# Fitting a nanobody to the strands of a DUF1905 protein

The target was a DUF1905 domain-containing protein from the heat-loving archaeon Archaeoglobus fulgidus. Its binding site lay mostly on beta strands, where aromatic and aliphatic side chains sat among charged ones, with a smaller contribution from loops.

Target sequence: MKIVKPGRIWYKRTKKGELIPEKLLVDLPRTLSGKYSSVHAEIVYHGGSLLREGTVWNEKTAEVYIPVSIAKEMPGDEVEAEIQANGGELKVRFVVR

The binder was a nanobody of 117 residues, with this starting sequence: QVQLQESGGGLVQAGGSLRLSCAASGSVSRILQMGWYRQAPGKQRELVAVIAYSHTYYADSVKGRFTISRDNAKNTVYLQMDSLRPEDTAVYYCNALIRRGGLEEYWGQGTQVTVSS

Predicted starting complex, target first:
Amino acid sequence: MKIVKPGRIWYKRTKKGELIPEKLLVDLPRTLSGKYSSVHAEIVYHGGSLLREGTVWNEKTAEVYIPVSIAKEMPGDEVEAEIQANGGELKVRFVVR
Amino acid sequence: QVQLQESGGGLVQAGGSLRLSCAASGSVSRILQMGWYRQAPGKQRELVAVIAYSHTYYADSVKGRFTISRDNAKNTVYLQMDSLRPEDTAVYYCNALIRRGGLEEYWGQGTQVTVSS
């Protein structure tokens, strides 16, 4: 079953006060909450795509760190998350526009 | 396009509690994340807590004592401040990040928290 929800870029503030993209997030639907500790993520952006292992924060939020090498290519907060659960595996495809 | 209205500050004895509120109005559907910062006299403004969706982050100095939360129906973010210490004395500012072409920041006016020993 595929569930499509809005995702978000999480920004962190550096010690110098700069805001940088750090993670992609999506809140899991309630039916999947508490069932997973990790996620197989795909990050799709203007420059291409890549696969990364992520985690489930507080049993509720799937997250994946944005590699430093592509962080500057994360121009906005237009994030779509496609969530798929297949038995013991959670997959999320983040499409960043 | 977002206005932030803070409330809940005041004077409290050490060990006491306060709850700060930040009501957001305007283009609230565009808000990416919200947070609380604080600034004591003569010091740089520092991060206290951040929330987006269910995800939260806390500065080490407040972990276990402060809790950030959100009431989506009221578009309001709260900072529950327990076990207050004199070093928590500061002006507390609400912050919101919004995507509008570029990344934009909005700040509240600040609310004073004074913790007496």
């Amino acid at each position: 079953m595929k569930i499509v929800k809005p995702g978000r870029i999480w920004y962190k503030r550096t010690k110098k006060g700069e805001l940088i993209p750090e993670k992609l997030l999506v809140d899991l639907p309630r039916t999947l909450s508490g069932k997973y500790s990790s996620v197989h993520a795909e990050i799709v952006y203007h420059g291409g795509s890549l696969l990364r292992e992520g985690t489930v924060w507080n049993e509720k939020t799937a997250e994946v760190y944005i590699p430093v090498s592509i962080a500057k290519e994360m121009p906005g907060d237009e994030v779509e998350a496609e969530i798929q659960a297949n038995g013991g595996e959670l997959k999320v495809r983040f499409v960043v526009r | 396009q977002v206005q932030l209205q803070e409330s809940g500050g005041g004077l409290v004895q050490a060990g006491g509690s306060l709850r700060l509120s930040c009501a957001a109005s305007g283009s609230v559907s565009r808000i990416l994340q919200m947070g609380w910062y604080r600034q004591a006299p003569g010091k740089q403004r520092e991060l206290v807590a951040v929330i987006a969706y269910s995800h939260t982050y806390y500065a080490d100095s407040v972990k276990g004592r402060f809790t950030i939360s959100r009431d989506n129906a009221k578009n309001t973010v709260y900072l529950q401040m327990d076990s207050l210490r004199p070093e928590d004395t500061a002006v507390y500012y609400c912050n919101a990040l919004i995507r509008r072409g570029g990344l934009e920041e909005y700040w509240g006016q600040g609310t004073q928290v004074t913790v007496s020993s």

Nothing here was measured in an experiment; all structures and binding effects were computed predictions. Residues are numbered sequentially along each chain, without an antibody numbering scheme.

In the starting model, the nanobody's second binding loop, CDR2, surrounded target W10 with V50, A52, H55 and Y57. Target Y11 met Q33 from CDR1, along with L97, R99 and L103 from CDR3. Target R13 formed a hydrogen bond with the binder's framework Y37 and a salt bridge with its E105. Each variant was made from the best design so far, called the baseline, and compared with it.

## CDR2 around target W10, and CDR3 beside target D77

The first variant paired H55Q in CDR2 with R99F in CDR3, and the predicted change in binding was a large decrease. Binder H55 had rested against target W10, L25 and W57 while hydrogen bonding to K23 and E63. Binder R99 had made a hydrogen bond to target Y11 and a salt bridge to D77.

The variant could not be placed reliably on the target, so its contacts were unknown. Glutamine lacks histidine's flat ring and phenylalanine lacks arginine's charge, and either loss could have mattered. The starting design remained the baseline.

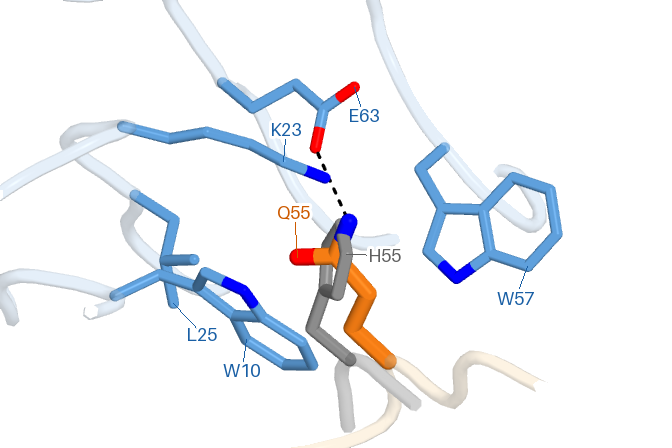
H55Q beside target W10, K23, L25, W57 and E63, with the old side chain in gray, the new one in orange and target residues in blue. Only one of the repeated predictions is pictured each time, with dashes for its possible hydrogen bonds; a bond that most other predictions lack is treated as absent in the text.

The H55M variant's predicted affinity for the target increased. Methionine gave up the hydrogen bonds to target K23 and E63 but lay against W10, L25, W57 and E63. Elsewhere, binder L32 picked up contact with target Y11, and binder Y53 with target V26 and T61. A flexible, nonpolar chain plausibly suited this tryptophan-rich patch, although the gain may also have come from how neighboring residues settled. H55M was carried forward.

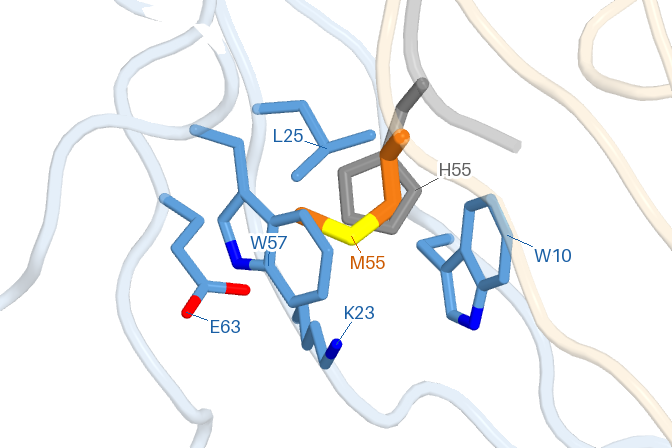
H55M among target W10, K23, L25, W57 and E63.

With V50I and Y57F, both in CDR2, the binder's modelled affinity fell. These positions touched target W10 before and after, so the contacts did not explain the decline. The edits were conservative, adding a carbon at one site and removing a hydroxyl at the other, yet together they were unfavorable. Neither was kept.

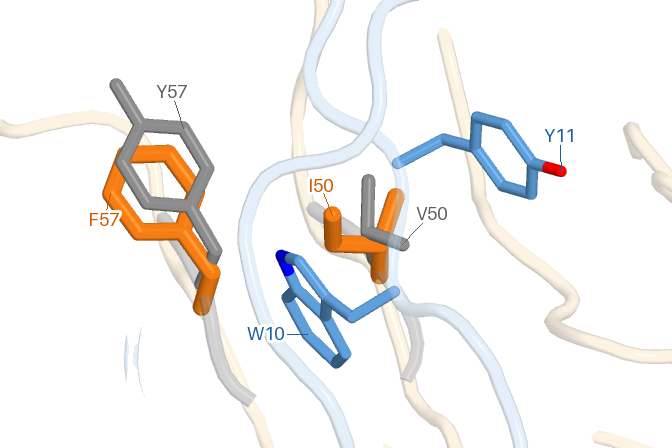
V50I and Y57F, shown with target W10 and Y11.

Once Y53L in CDR2 and R99S in CDR3 were introduced, the nanobody was predicted to bind more tightly. Leucine retained the tyrosine's packing against target R8, L25, V26 and D27, while losing its hydrogen bond to R8 and its contact with T61. Serine hydrogen bonded to target D77, where arginine had leaned on that residue and bonded to target Y11 and the G76 backbone.

Nearby, binder S54 traded a hydrogen bond with target N58 for backbone and side-chain bonds to D27. Binder L32 moved from target Y11 to R8, and binder Q33 stopped packing against Y11. The smaller side chains may have let the loops seat better, but their contributions could not be separated. Both edits joined the baseline.

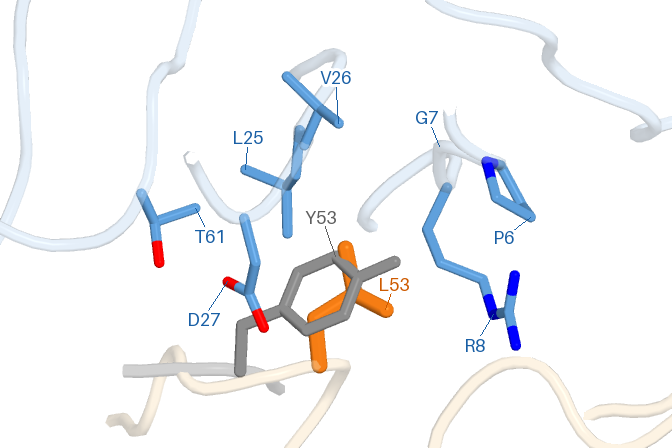
Y53L with nearby target residues, including R8, L25, V26, D27 and T61.

## The target strand from R8 to Y11

The next variant combined Q33F, T56Y and L103V, one edit in each binding loop, and its predicted engagement with the target faded sharply. Binder Q33 had hydrogen bonded to the backbone of target Y11, whereas phenylalanine only grazed that residue. Valine at binder position 103 kept target Y11 but exchanged L19 for D77.

There were gains too: binder Y56 reached target W57, and binder R30 formed a salt bridge with target E78. The missing backbone bond was a plausible cause of the decline, though this variant did not isolate it. All three edits were dropped.

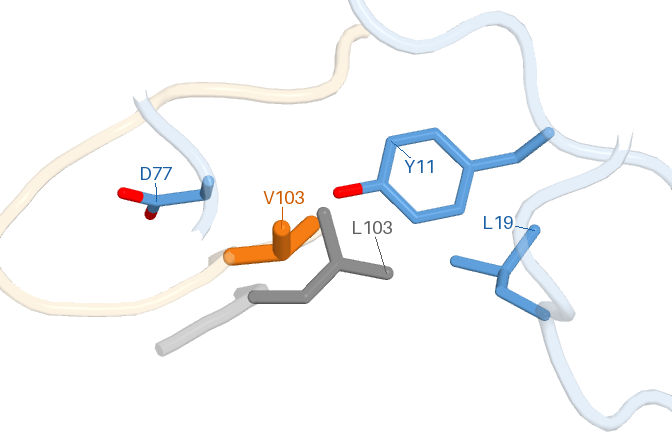
L103V alongside target Y11, L19 and D77.

For L53I in CDR2, the computed change in binding was a decrease. Isoleucine still met target L25, V26 and D27 but lost the contact with R8. The two side chains have the same atoms, but isoleucine branches closer to the backbone, which suggests that shape mattered here as well as hydrophobicity. Leucine stayed.

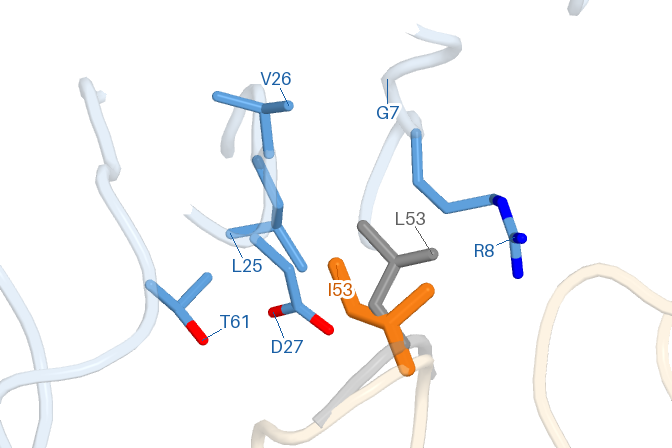
L53I, shown with target G7, R8, L25, V26, D27 and T61.

The predicted affinity of the variant carrying I31E in CDR1, with V50R and M55I in CDR2, decreased greatly. Binder I31 had scarcely reached target R8, and E31 hydrogen bonded to it through its own backbone. Binder R50 stayed against target W10 and added a bond to the Y11 backbone, while binder I55 kept the hydrophobic patch but touched target T61 in place of E63.

Binder S54 gained a bond to target T61 but lost its backbone bond to D27, and binder L32 lost target R8. Placing a long, charged arginine where a small valine had fitted may have cost more than the new bonds returned. The baseline was unchanged.

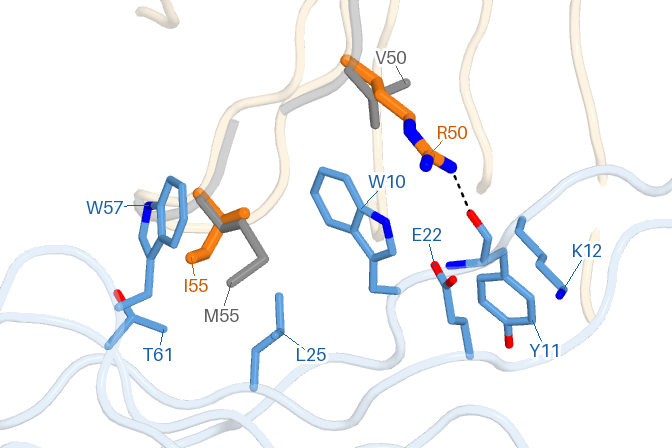
M55I and V50R with target residues including W10, Y11, L25, W57 and T61.

With Q33L alone, the binder's expected affinity fell steeply. No dependable bound arrangement emerged, and the edit was discarded. Leucine is close to glutamine in size, but its side chain cannot make the hydrogen bond that tied CDR1 to the backbone of target Y11. Together with the earlier variant containing Q33F, this suggested that the target's backbone needed a polar partner there.

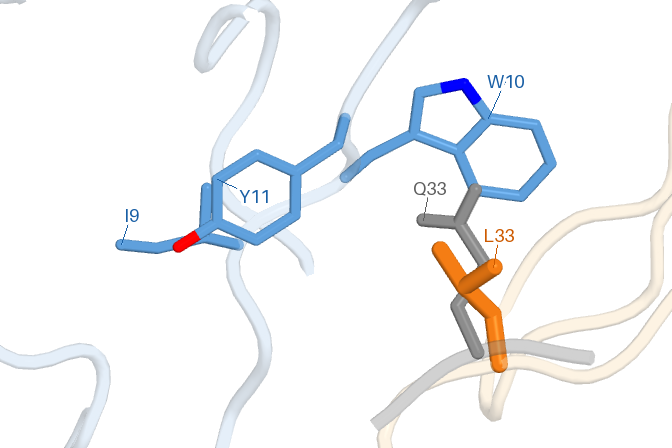
Q33L laid onto the baseline's pose, with target I9, W10 and Y11.

## The surroundings of target W10, W57 and D77

Once M55H restored the original CDR2 histidine, the nanobody was predicted to be neither appreciably tighter nor weaker. Histidine covered target W10, L25 and W57 as methionine had, touched T61 and recovered the hydrogen bonds to K23 and E63. Methionine's earlier advantage therefore seemed to depend on context, since binder positions 53 and 99 had changed in the meantime. The baseline kept M55.

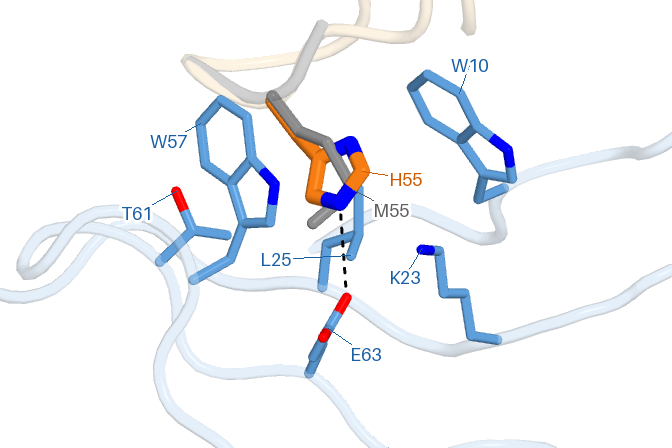
M55H among target W10, K23, L25, W57, T61 and E63.

For the variant with Y57V in CDR2 and G102V in CDR3, modelled engagement remained about steady. Binder V57 still contacted target W10, hinting that an aromatic ring was dispensable there. Binder G102 had only brushed target D77, and V102 found no lasting partner. Meanwhile, the backbone of binder G101 bonded to target D77, and binder M55 shifted from target E63 to K23. Neither edit was adopted.

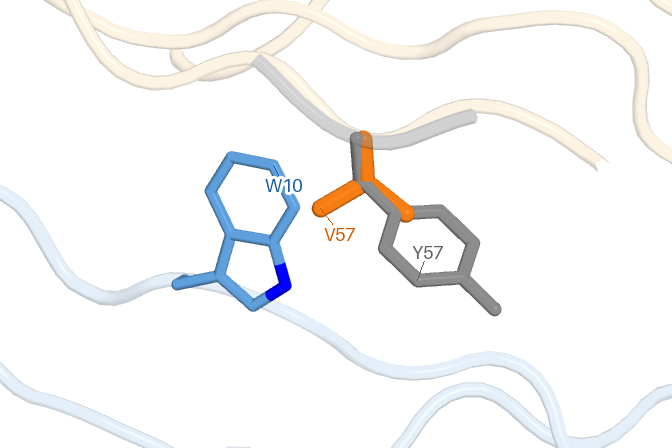
Y57V next to target W10.

For T56Y and Y58D in CDR2, together with L103A in CDR3, the predicted change in binding was an increase. Threonine at binder position 56 had hardly reached target W10 or W57, whereas tyrosine lay against W57. Alanine at position 103 gave up target L19, kept Y11 and hydrogen bonded through its backbone to D77. Binder position 58 had no persistent target contact in either form.

Binder R30 also gained a salt bridge to target D77 and pressed against target R8, despite their shared positive charge. Added aromatic contact and a closer fit around D77 could both have helped. T56Y had also appeared in a much poorer variant, a reminder that one combination cannot settle an edit's worth. All three edits entered the baseline.

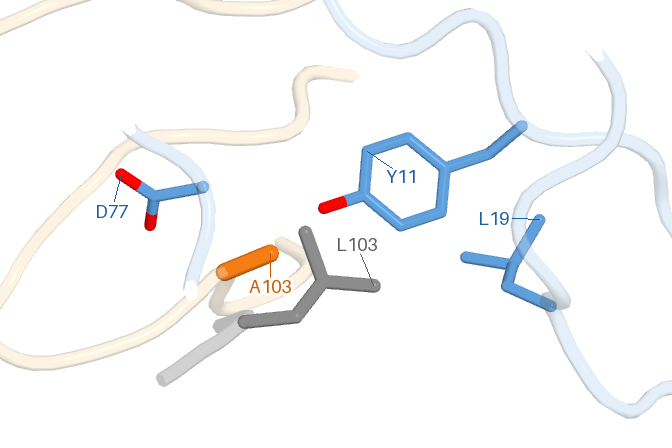
L103A alongside target Y11, L19 and D77.

## Packing across target R8, L25 and W57

The variant with L32I in CDR1, plus L53Y and Y56S in CDR2, had a greatly decreased predicted affinity. Binder I32 kept target D77 but touched Y11 instead of R8. Binder Y53 retained target R8 and L25 without V26 or D27, and the short S56 no longer reached target W57.

Binder R30 also lost its packing against target R8, and the backbones of binder I31 and S54 lost their bonds to target R8 and D27, respectively. New packing of binder Q33 against target Y11, and binder Y37 against target R13, apparently did not compensate. The edits were set aside.

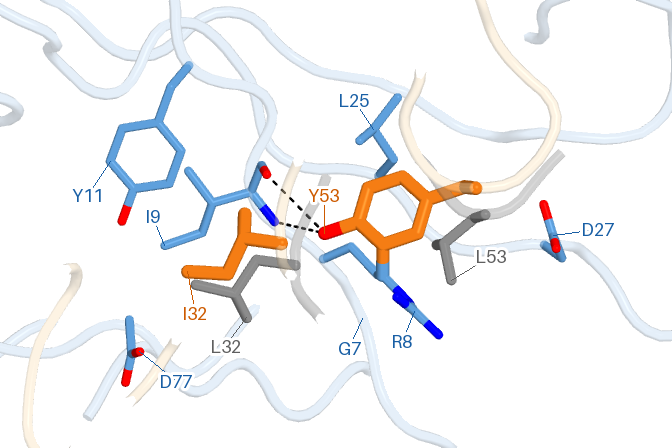
L53Y and L32I with target residues including R8, Y11, L25, D27 and D77.

With R30S in CDR1 and A52M in CDR2, the computed affinity fell a long way. Serine lost the arginine's contacts, including the salt bridge to target D77. Methionine extended beyond alanine's partner, target W10, to R8, I9 and L25.

Although the backbone of binder G101 gained a bond to target D77, binder I31 and Q33 lost their bonds to target R8 and Y11, and binder L32 lost target D77. The larger residue may have wedged CDR1 away, or removing the salt bridge may have loosened it. Neither edit was retained.

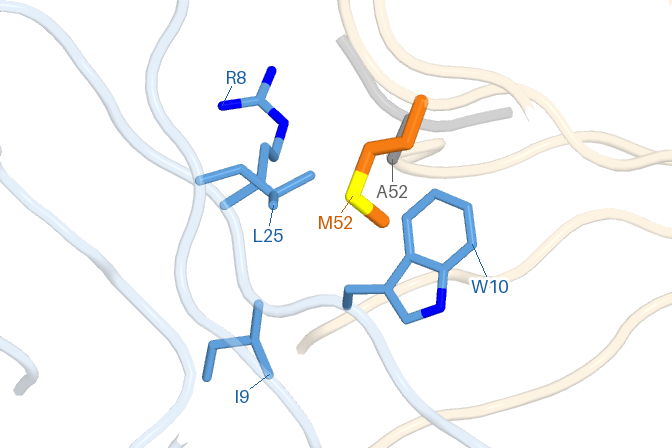
A52M beside target R8, I9, W10 and L25.

Once Y56W was introduced in CDR2, the nanobody was expected to bind about as tightly as before. Tryptophan rested against target W57 just as tyrosine had. Either aromatic side chain seemed sufficient, with no evident reward for the larger one, and Y56 stayed.

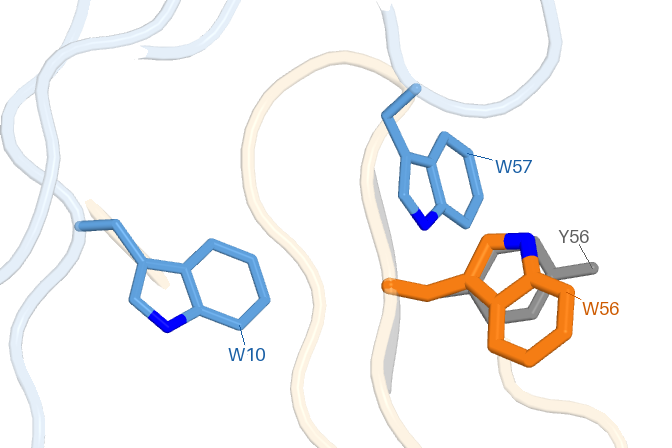
Y56W, shown with target W10 and W57.

In the variant pairing L53V in CDR2 with L97D in CDR3, predicted engagement faded severely. The modelling gave no trustworthy placement from which to read new contacts. Binder L53 had spanned target R8, L25, V26 and D27, and binder L97 had covered target Y11 and L19. Valine may have been too short for the first surface, while aspartate would have brought a charge to the largely nonpolar second. The baseline stood.

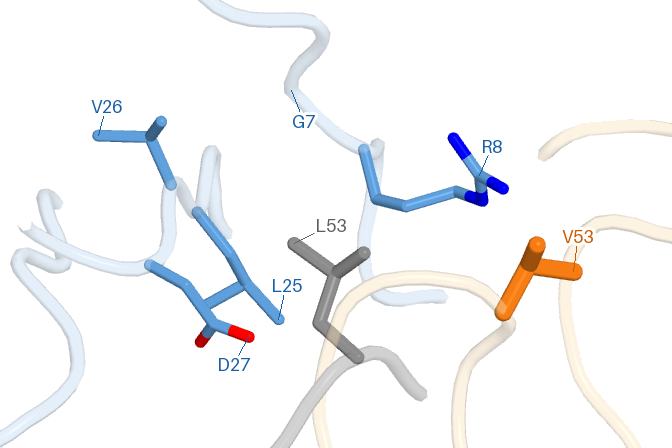
L53V laid onto the baseline's pose, with target G7, R8, L25, V26 and D27.

For L53Y, M55H and Y56T, which restored three starting CDR2 residues, the predicted change in binding was a large decrease. Binder Y53 touched target G7, R8 and D27 and hydrogen bonded to R8, but left L25 and V26. Binder H55 regained its bonds to target K23 and E63, while binder T56 only skimmed target W10 and W57.

Binder S54 and G102 added hydrogen bonds to target T61 and D77, respectively, and binder I31 lost its bond to target R8. Since M55H alone had been roughly neutral in an earlier baseline, lost packing at positions 53 and 56 was the likelier explanation. These edits were not kept.

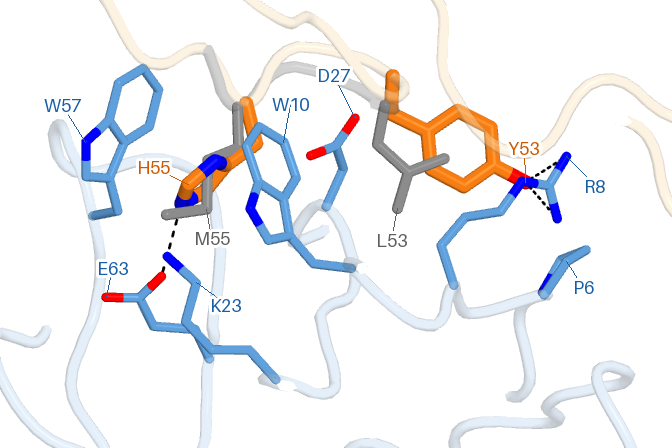
M55H and L53Y with target residues including R8, W10, K23, D27, W57 and E63.

## The whole interface

The best design carried Y53L, H55M, T56Y, Y58D, R99S and L103A. It was predicted to bind far better than the starting nanobody, and its interface was modelled with confidence.

Final sequence: QVQLQESGGGLVQAGGSLRLSCAASGSVSRILQMGWYRQAPGKQRELVAVIALSMYYDADSVKGRFTISRDNAKNTVYLQMDSLRPEDTAVYYCNALISRGGAEEYWGQGTQVTVSS

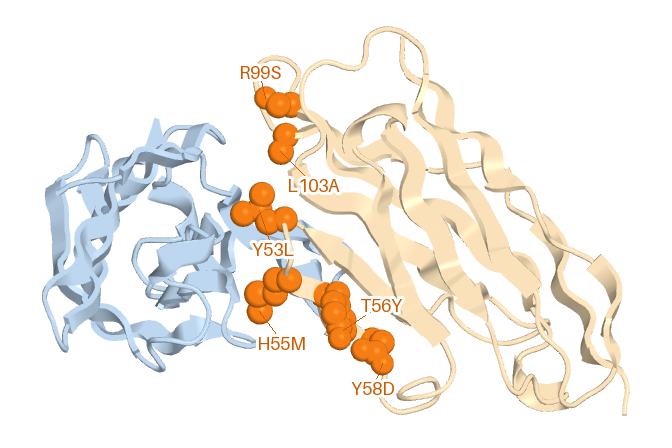
The final complex, with the target in pale blue, the binder in pale orange and side chains that differ from the start as orange spheres.

The predictions favored a largely nonpolar CDR2 face: compact V50 and A52 against target W10, leucine at 53 across target R8 and L25 to D27, methionine or histidine at 55, and an aromatic residue at 56 against target W57. In CDR3, they favored hydrophobic L97 over target Y11 and L19, with small residues at 99 and 103 bonding to target D77. Several of these preferences rested on combined edits.

Polar contacts framed that packing. Binder Q33, bonded to the backbone of target Y11, had the clearest support. The favored design also paired binder S54 with target D27, binder R30 with target D77, and binder Y37 and E105 with target R13, although positions 37, 54 and 105 were never varied.

The predictions argued against a nonpolar residue at binder position 33 and early branching at 53. Less directly, they disfavored charge at 50 or 97 and bulk at 52. Overall, they favored side chains that fitted the target's hydrophobic patches while preserving the hydrogen bonds around them.